An arginine on a loop of the target, a chemotaxis protein from Jeotgalibacillus, offered a binder both a positive charge and a long flank to lie against. Nearby ran a strand with exposed backbone groups, bordered by hydrophobic side chains. A nanobody (VHH) was varied against this site, with each trial built on the best design so far, called the parent sequence. All structures, and every gain, loss or tie described here, were computational estimates rather than measurements.

Target sequence: MDNSQKYVIFTSGSEEYAVKIESVLSIEKNEAISPIPHLPDYMLGITNVRGDLLPVLDYEKILGQRTGNEMNHANILVLKTDNLILALRVKEAREILSLSDSSIKEMGLIAYSKANYITGIAQVENRLITLVDPAKMANSLEGMKEVVTYIDKLKTETNAAL

Starting nanobody: QVQLVESGGGLVQAGGSLRLSCAASERIFSFNAMGWFRQAPGKEREFVAAISWDGDSTDYADSVKGRFTISRDNNKNTISLQMNSLKPEDTAVYYCAASIFADDTLRESSASHWGQGTQVTVSS

The predicted pose of the binder on its target:
């Protein structure tokens, strides 16, 4: 039996990244984000996806790569993580690839302490694609517990007003 | 992880009707473009019907137009396919499919998720 899994490929800057497709609920075009003051730098605000309020996290800010605040962020990945469903803003996400276990080089201890959410690198022809675990990514973010609490409060207040 | 589960297949006489259902395991996912494909023995899988995330747009294969109706029930996270005036040539395994690209038109090449299939057999 085939040991391949499907991944959603997305970009940040000129680099390619992948998340397992089972973590992705939808890929949306970049939508209006309602900014909220005093949130961590990586959190852009809140968006409404089909009636659900989701926190929007900026992937480039999570990476610590200040590649820009430009208008070329085309997509939002709606991701299921351990504690919440979140929206991840990325440059572009248009491709699904099946990646075999043999094409994946797992990250060893070299990157363990600094970026444990990066789980490996896949080489596909001339492409190097960095694999990301979105649950580990969310768990690694300082302030994320306060974000979860805030979103839960917003959902309760919004449902009560409706 | 998201799963698609079909139900409602079976054996029916020509001219009869069946209603297929497909349930998505996550609410947000059930708002993606979803639809139905079918595969008869020895043939390639073919498109049957699709419905957009908001239900405003539907598309049908020419062979089923006027006989089949796709619909969406967002309260139950399901889509359905009402199949009327069934013919022996409608005999196939019917697969539910979905795209994770929210504003996409469902095509076989863009389908990211597939159900296990449900058998429909139309006897003459």
């Amino acid at each position: 039996m085939d040991n391949s899994q499907k991944y959603v490929i997305f970009t940040s800057g000129s680099e390619e990244y992948a998340v397992k497709i089972e973590s992705v609920l939808s890929i949306e075009k970049n939508e209006a984000i309602s900014p909220i003051p005093h949130l961590p730098d990586y959190m852009l605000g809140i968006t409404n996806v089909r009636g659900d309020l989701l926190p929007v996290l900026d992937y480039e800010k999570i990476l610590g790569q200040r590649t820009g605040n430009e208008m070329n962020h085309a997509n939002i990945l709606v991701l299921k993580t351990d504690n919440l469903i979140l929206a991840l803003r990325v440059k572009e996400a248009r491709e699904i690839l099946s990646l075999s276990d043999s094409s994946i080089k797992e990250m060893g201890l070299i990157a363990y302490s600094k970026a444990n959410y990066i789980t490996g690198i896949a080489q596909v022809e001339n492409r190097l694609i960095t694999l990301v675990d979105p649950a580990k990514m969310a768990n690694s973010l300082e302030g994320m517990k306060e974000v979860v609490t805030y979103i839960d409060k917003l959902k309760t207040e919004t449902n009560a007003a409706l | 992880q998201v799963q698609l589960v079909e139900s409602g297949g079976g054996l029916v006489q020509a001219g009869g009707s069946l209603r297929l259902s497909c349930a998505a395991s996550e609410r947000i996912f059930s708002f993606n473009a979803m639809g139905w494909f079918r595969q008869a023995p020895g043939k390639e899988r073919e498109f049957v019907a699709a419905i957009s995330w908001d239900g405003d747009s539907t598309d049908y294969a020419d062979s089923v137009k006027g006989r089949f109706t796709i619909s969406r029930d967002n309260n139950k996270n399901t889509i359905s396919l009402q199949m009327n005036s069934l013919k022996p040539e409608d005999t196939a395994v019917y697969y539910c499919a979905a795209s994770i690209f929210a504003d996409d038109t469902l095509r076989e090449s863009s389908a990211s998720h597939w159900g296990q299939g449900t058998q429909v057999t139309v006897s003459s």

Numbering is sequential along each chain, and mutations always refer to the binder. At the start, CDR1 lay across target Leu25 and the loop arginine, Arg50, which CDR2 also touched. CDR3 formed backbone hydrogen bonds with target Ile27.

## Trial 1: Ile28Leu/Phe101Leu

Ile28 in CDR1 packed against target Leu25, Asp52 and Val78, and Phe101 in CDR3 against target Ile27, Arg94 and Ile96. With leucine at both positions, predicted affinity fell. Leu28 only grazed the surface and Leu101 no longer reached target Ile27, suggesting that hydrophobicity could not substitute for shape.

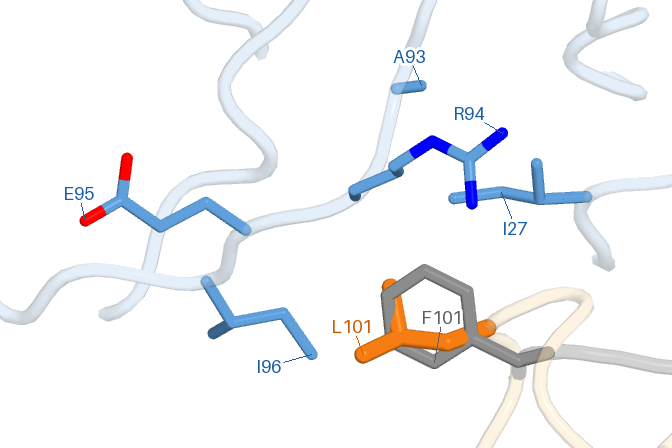
Phe101Leu near target Ile27, Arg94 and Ile96, with the old side chain gray, the new one orange and target residues blue. Throughout, dashed lines are the polar contacts of just the one model drawn; the description keeps to bonds found in a majority of the models.

## Trial 2: Arg27Pro/Ile100Phe

Arg27 in CDR1 bonded to the backbone of target Arg50 and formed a salt bridge with target Asp52. Ile100 in CDR3 sat among target Ile21, Val24 and Ile27. The double mutant was a far poorer predicted binder and could not be placed reliably. Proline cannot reproduce arginine's bonds and may have distorted the loop, though the larger Phe100 could also have contributed.

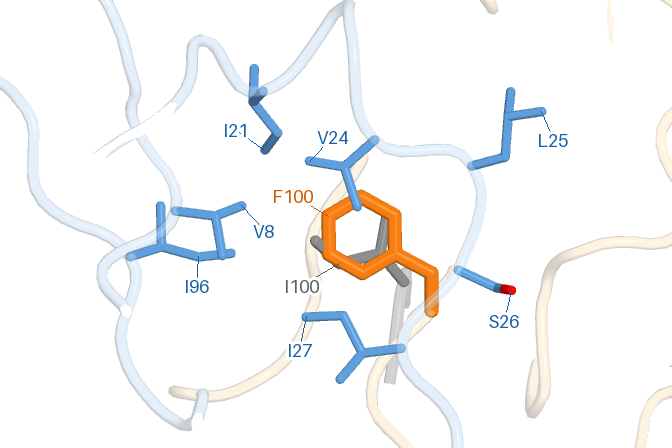
Ile100Phe beside target Ile21, Val24 and Ile27.

## Trial 3: Glu26Gln/Phe31Met

In CDR1, Glu26 touched target Leu25 and paired with target Lys80, while Phe31 rested on target Arg50. The modelled interface deteriorated. The nanobody shifted, Gln26 made no lasting contact, Met31 moved to target Val49 and Val78, and binder Phe29 left target Leu25. Removing the charge opposite the lysine may have loosened the loop.

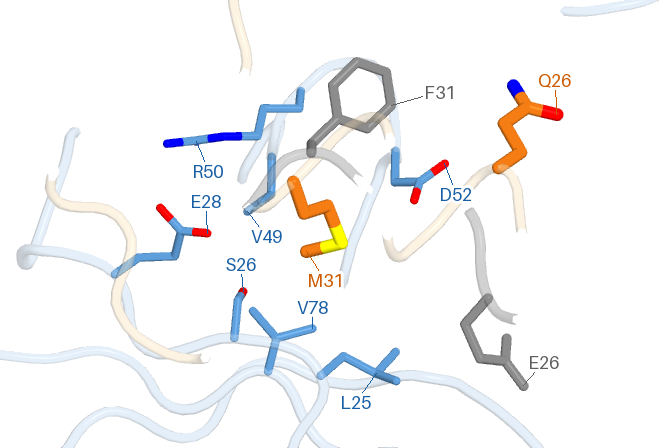
Glu26Gln/Phe31Met with target Leu25, Val49, Arg50 and Val78.

## Trial 4: Ile28Glu/Ile100Phe

These mutations replaced two branched hydrophobic residues, Ile28 on target Leu25, Asp52 and Val78, and Ile100 on target Ile21, Val24 and Ile27. Predicted affinity rose, and the variant became the parent sequence.

Binder Glu28 formed a salt bridge with target Lys80 and packed against target Leu25 and Ile85, as suits a side chain with a nonpolar stem and charged tip. Phe100 kept the backbone bond to target Ile27 and added contacts with target Val8, Ser26 and Ile96. Binder Arg27 now bonded to the backbone of target Leu25. Either mutation could have supplied the gain.

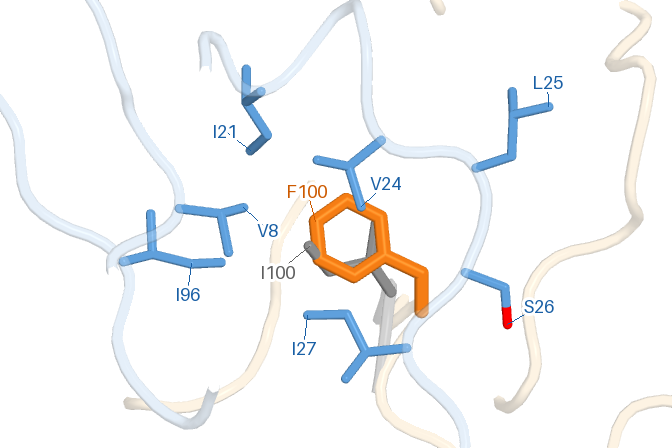
Ile100Phe among target Val8, Ile21, Val24, Ile27 and Ile96.

## Trial 5: Ser52Arg/Phe100Ile

Ser52 in CDR2 had no stable contact, whereas Phe100 spanned the hydrophobic patch from target Val8 to Ile96. The variant outperformed the parent sequence in silico and replaced it.

Arg52 also stayed clear of the target, and Ile100 returned to its smaller footprint. Binder Ser112 gained a hydrogen bond to target Lys6, and binder His113 packed on target Ile21. The mutated residues' own contacts did not explain the gain, but the aromatic ring was evidently dispensable, and Glu28 remained.

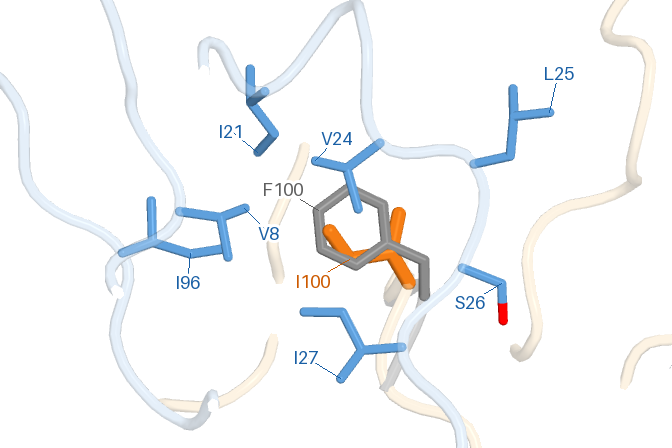
Phe100Ile beside target Ile21, Val24 and Ile27.

## Trial 6: Arg27Phe/Phe101Val

Arg27 both lay against target Leu25 and bonded to its backbone, and Phe101 covered target Ile27, Arg94 and Ile96. Predicted affinity was much lower. Phe27 preserved the packing but could not donate the hydrogen bond, while Val101 scarcely reached the two isoleucines. Both losses probably mattered.

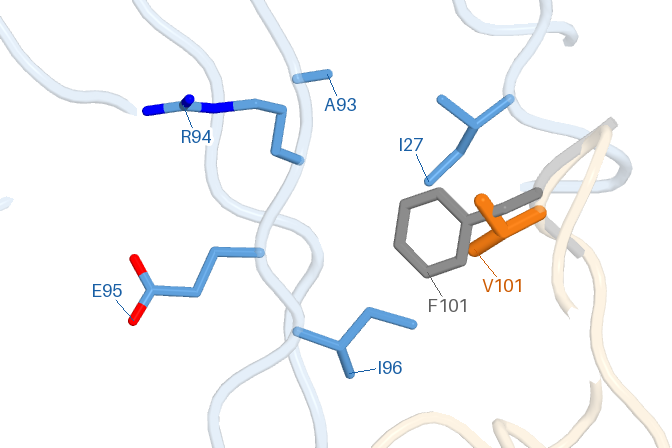
Phe101Val facing target Ile27, Arg94 and Ile96.

## Trial 7: Phe31Glu/Trp53Asp

Phe31 now only brushed target Arg50, while Trp53 in CDR2 packed against it. With two acids in their place, the modelled interface deteriorated sharply. Asp53 did form a salt bridge with the arginine, and Glu31 made a backbone hydrogen bond to it. However, binder Arg27 lost its bond to target Leu25, and binder Glu28 its salt bridge. An exposed ion pair apparently could not repay the lost aromatic packing and disturbed CDR1.

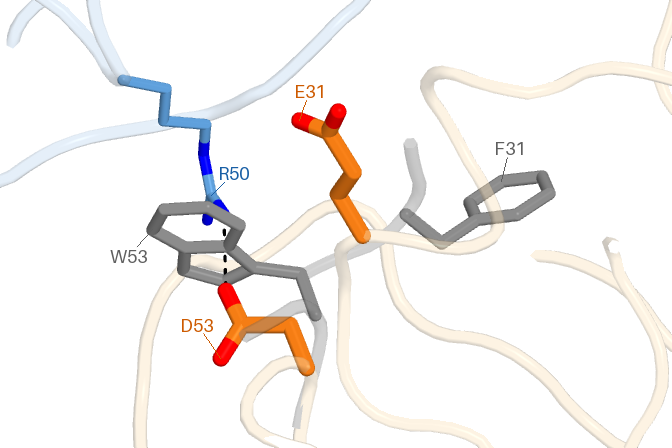
Phe31Glu/Trp53Asp around target Arg50.

## Trial 8: Phe31Glu/Trp53His

The same two neighbors of target Arg50 were changed, this time with a small ring at position 53. The variant underperformed badly in silico. His53 still packed on the arginine and Glu31 again bonded to it, but binder Arg27 lost its backbone bond, and binder Phe29 left target Val49 and Arg50. Since Glu31 appeared in both trials, its effect could not be separated from the loss of tryptophan.

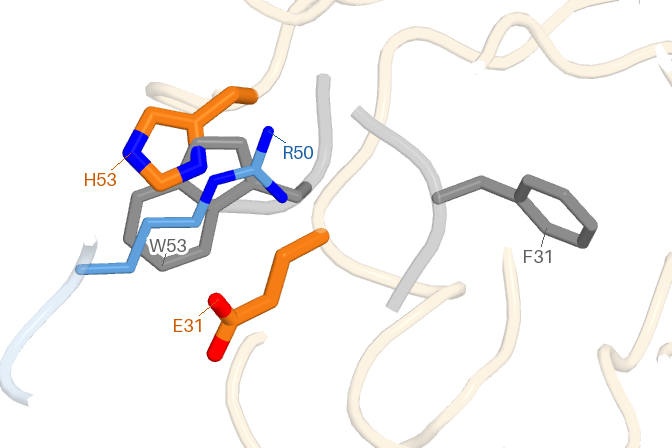
Phe31Glu/Trp53His next to target Arg50.

## Trial 9: Ser30Glu/Ala102Met

Ser30 in CDR1 made a backbone hydrogen bond with target Arg50. Ala102 in CDR3 paired with the backbone of target Ile27 and touched target Glu28. Predicted affinity was essentially unchanged, and the parent sequence was kept. Both replacements preserved these contacts, probably because main-chain bonds depend little on the side chain.

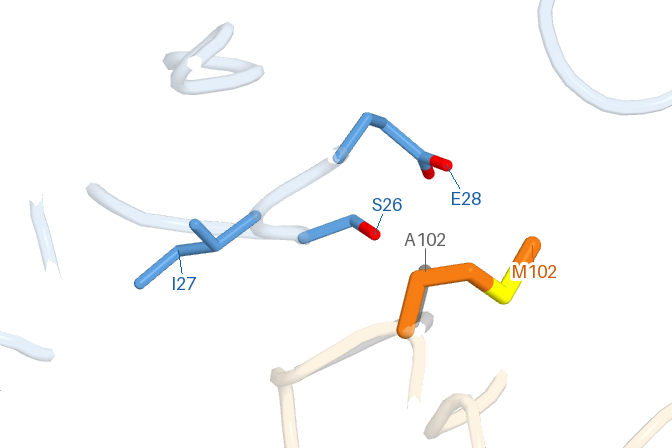
Ala102Met alongside target Ser26, Ile27 and Glu28.

## Trial 10: Arg27Glu/Ile100Tyr

Arg27 held target Leu25, and Ile100 occupied the patch formed by target Ile21, Val24 and Ile27. Predicted affinity fell steeply, and no dependable binding arrangement emerged. Glutamate's side chain cannot donate the arginine's hydrogen bond, and tyrosine would bring a hydroxyl toward a nonpolar surface. Either might have been responsible.

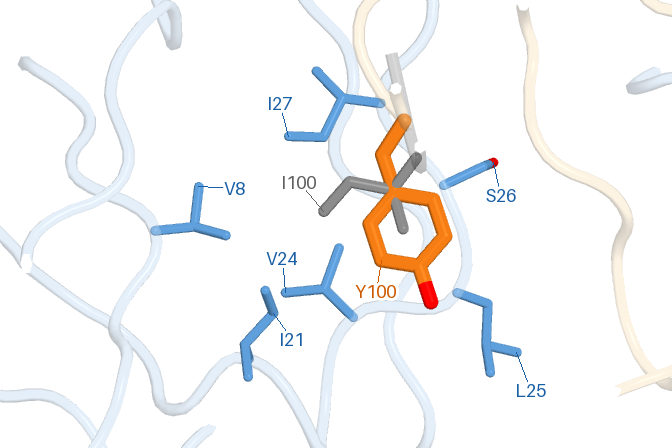
Ile100Tyr near target Val8, Ile21, Val24 and Ile27.

## Trial 11: Ile100Phe/Asp103Arg

Alongside Ile100 in its hydrophobic patch, Asp103 in CDR3 touched target Lys29 and formed a salt bridge with target Arg94. This pair of mutations gave a much poorer predicted binder, whose position on the target was uncertain. Phe100 had been accommodated in trial 4, so repulsion between Arg103 and the two basic target residues was a plausible cause, although the background also differed.

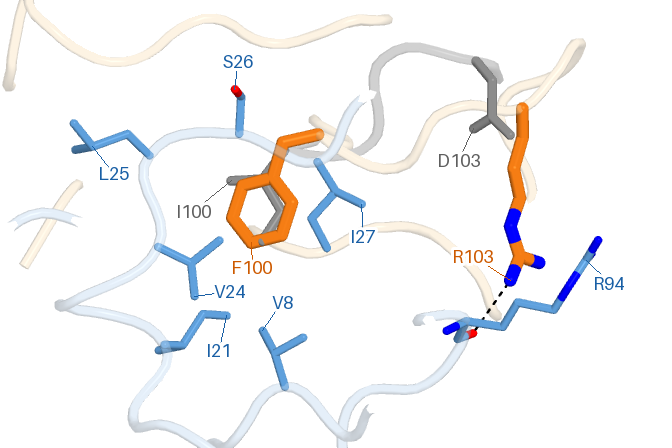
Ile100Phe/Asp103Arg with target Ile21, Val24, Ile27 and Arg94.

## Trial 12: Glu28Arg/Phe101Met

Binder Glu28 paired with target Lys80 and touched target Ile85, while Phe101 lay on target Ile27, Arg94 and Ile96. Predicted affinity was lower. Met101 reached all three of the ring's partners, but Arg28 kept only the isoleucine contact. Charge reversal beside the lysine was the more visible defect, though flexible methionine may also have packed less well.

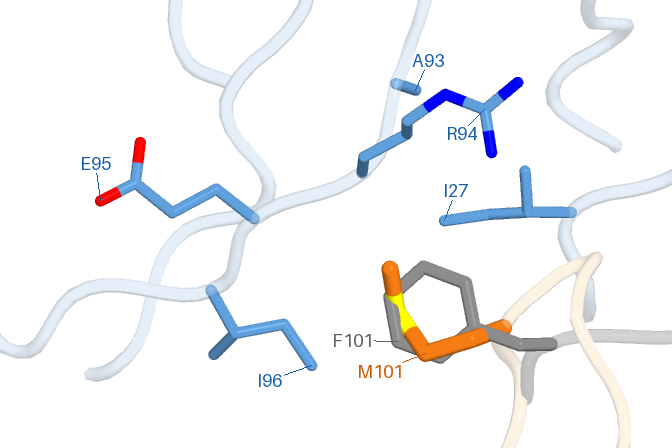
Phe101Met against target Ile27, Arg94 and Ile96.

## Trial 13: Asn32Thr/Asp103Trp

Asn32 in CDR1 hydrogen-bonded to target Ser26 and Arg50, and Asp103 paired with target Arg94. In silico, the variant performed about as well as the parent sequence, which was retained. Thr32 made only glancing contacts, whereas Trp103 packed on target Ile27, Lys29 and Asn75. New packing may have offset the lost polar bonds, and an acid at 103 was apparently not essential.

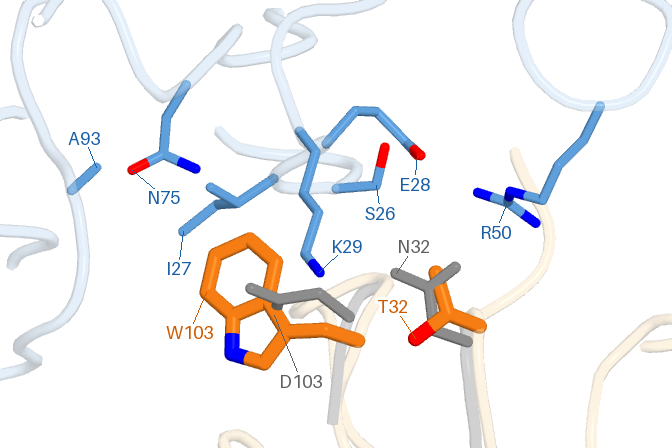
Asn32Thr/Asp103Trp with target Ser26, Ile27, Lys29, Arg50 and Asn75.

## Trial 14: Ser30Arg/Arg107Gln

Ser30 had its backbone bond with target Arg50, while Arg107 in CDR3 made no persistent contact. The modelled interface deteriorated. Gln107 remained unengaged, and Arg30 added packing on target Arg50 and a salt bridge to target Asp52. Yet binder Arg27 lost its bond to target Leu25, and binder Phe29 lost contacts, so the new pairing may have pulled CDR1 out of position.

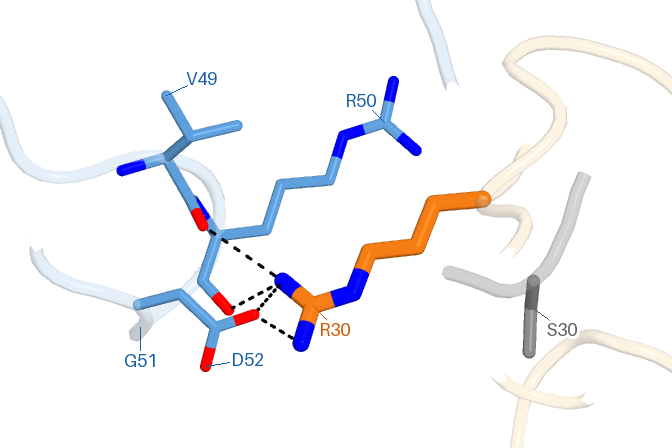
Ser30Arg beside target Arg50 and Asp52.

## Trial 15: Arg27Gln/Ile100Val

Both mutations shortened a side chain, that of Arg27 on target Leu25 and that of Ile100 on target Ile21, Val24 and Ile27. The variant underperformed in silico. Gln27 found no stable partner. Val100 kept its backbone bond and touched target Ser26 and Ile27, but missed Ile21 and Val24. Both residues seemed to lack the necessary reach.

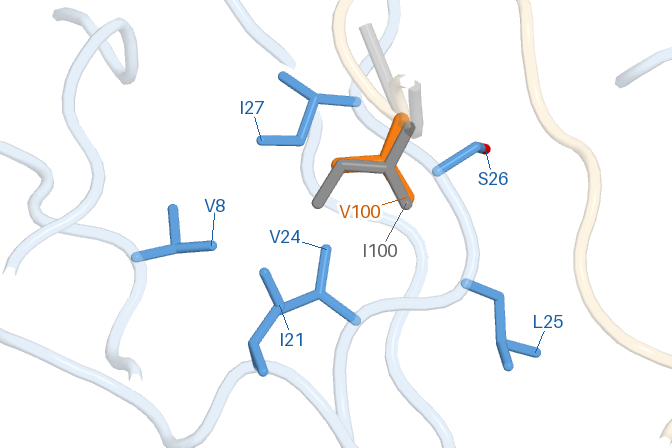
Ile100Val near target Ile21, Val24, Ser26 and Ile27.

## Trial 16: Phe29Leu/Arg107Asp

Phe29 in CDR1 spread across target Leu25, Val49, Arg50, Asp52, Val78 and Ile85, while Arg107 had no steady partner. Predicted affinity was higher, and both mutations were kept.

Leu29 touched only target Leu25 and Arg50, binder Glu28 regained packing on target Leu25, and Asp107 made no lasting contact. The smaller residue may have let CDR1 settle, or the added negative charge may have suited the site's basic residues. The contacts alone did not explain the gain.

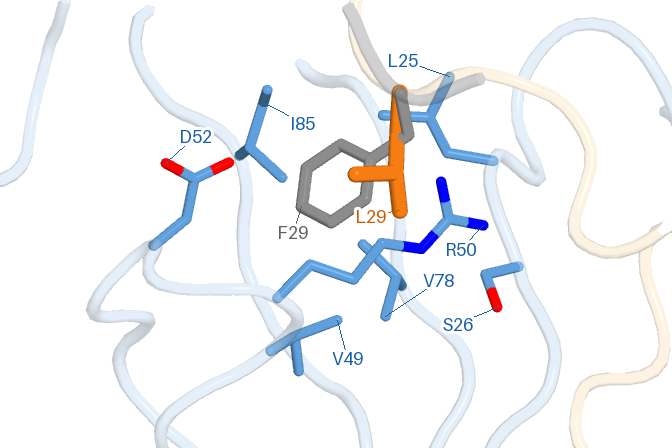
Phe29Leu with target Leu25, Val49, Arg50, Val78 and Ile85.

## The resulting design

The best design came from trial 16 and carried Ile28Glu/Phe29Leu/Ser52Arg/Arg107Asp. It was a far better predicted binder than the starting nanobody, with a confidently modelled interface.

Final nanobody: QVQLVESGGGLVQAGGSLRLSCAASERELSFNAMGWFRQAPGKEREFVAAIRWDGDSTDYADSVKGRFTISRDNNKNTISLQMNSLKPEDTAVYYCAASIFADDTLDESSASHWGQGTQVTVSS

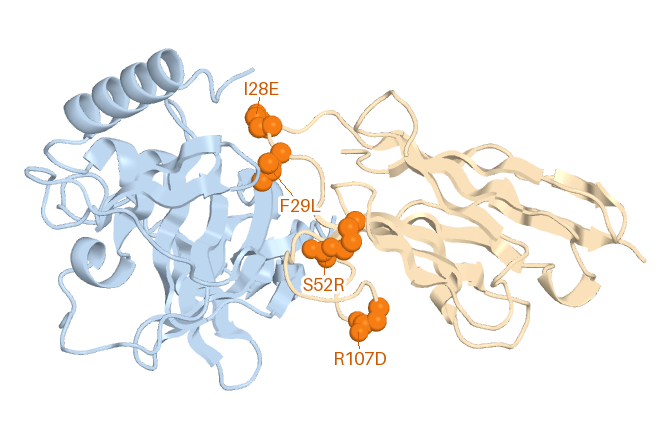
The final complex, with the target pale blue, the binder pale orange and side chains that differ from the start as orange spheres.

Because mutations came in pairs, individual preferences remained inferences. In CDR3, the predictions favored backbone pairing of binder positions 100 and 102 with target Ile27. Position 100 suited isoleucine, which reached target Ile21 and Val24, while phenylalanine worked in only one context. Position 101 did best with phenylalanine over target Ile27, Arg94 and Ile96.

In CDR1, they favored arginine at 27 for bonding to the backbone of target Leu25, glutamate at 28 opposite target Lys80, and leucine at 29. Target Arg50 was best met by tryptophan at binder position 53, with phenylalanine retained at 31.

The predictions argued against shrinking the side chains at 27, 100 or 101, placing positive charge at 28 or 103, and trading the aromatic residues near target Arg50 for acids. Added salt bridges did not help when the existing CDR1 contacts were lost in exchange.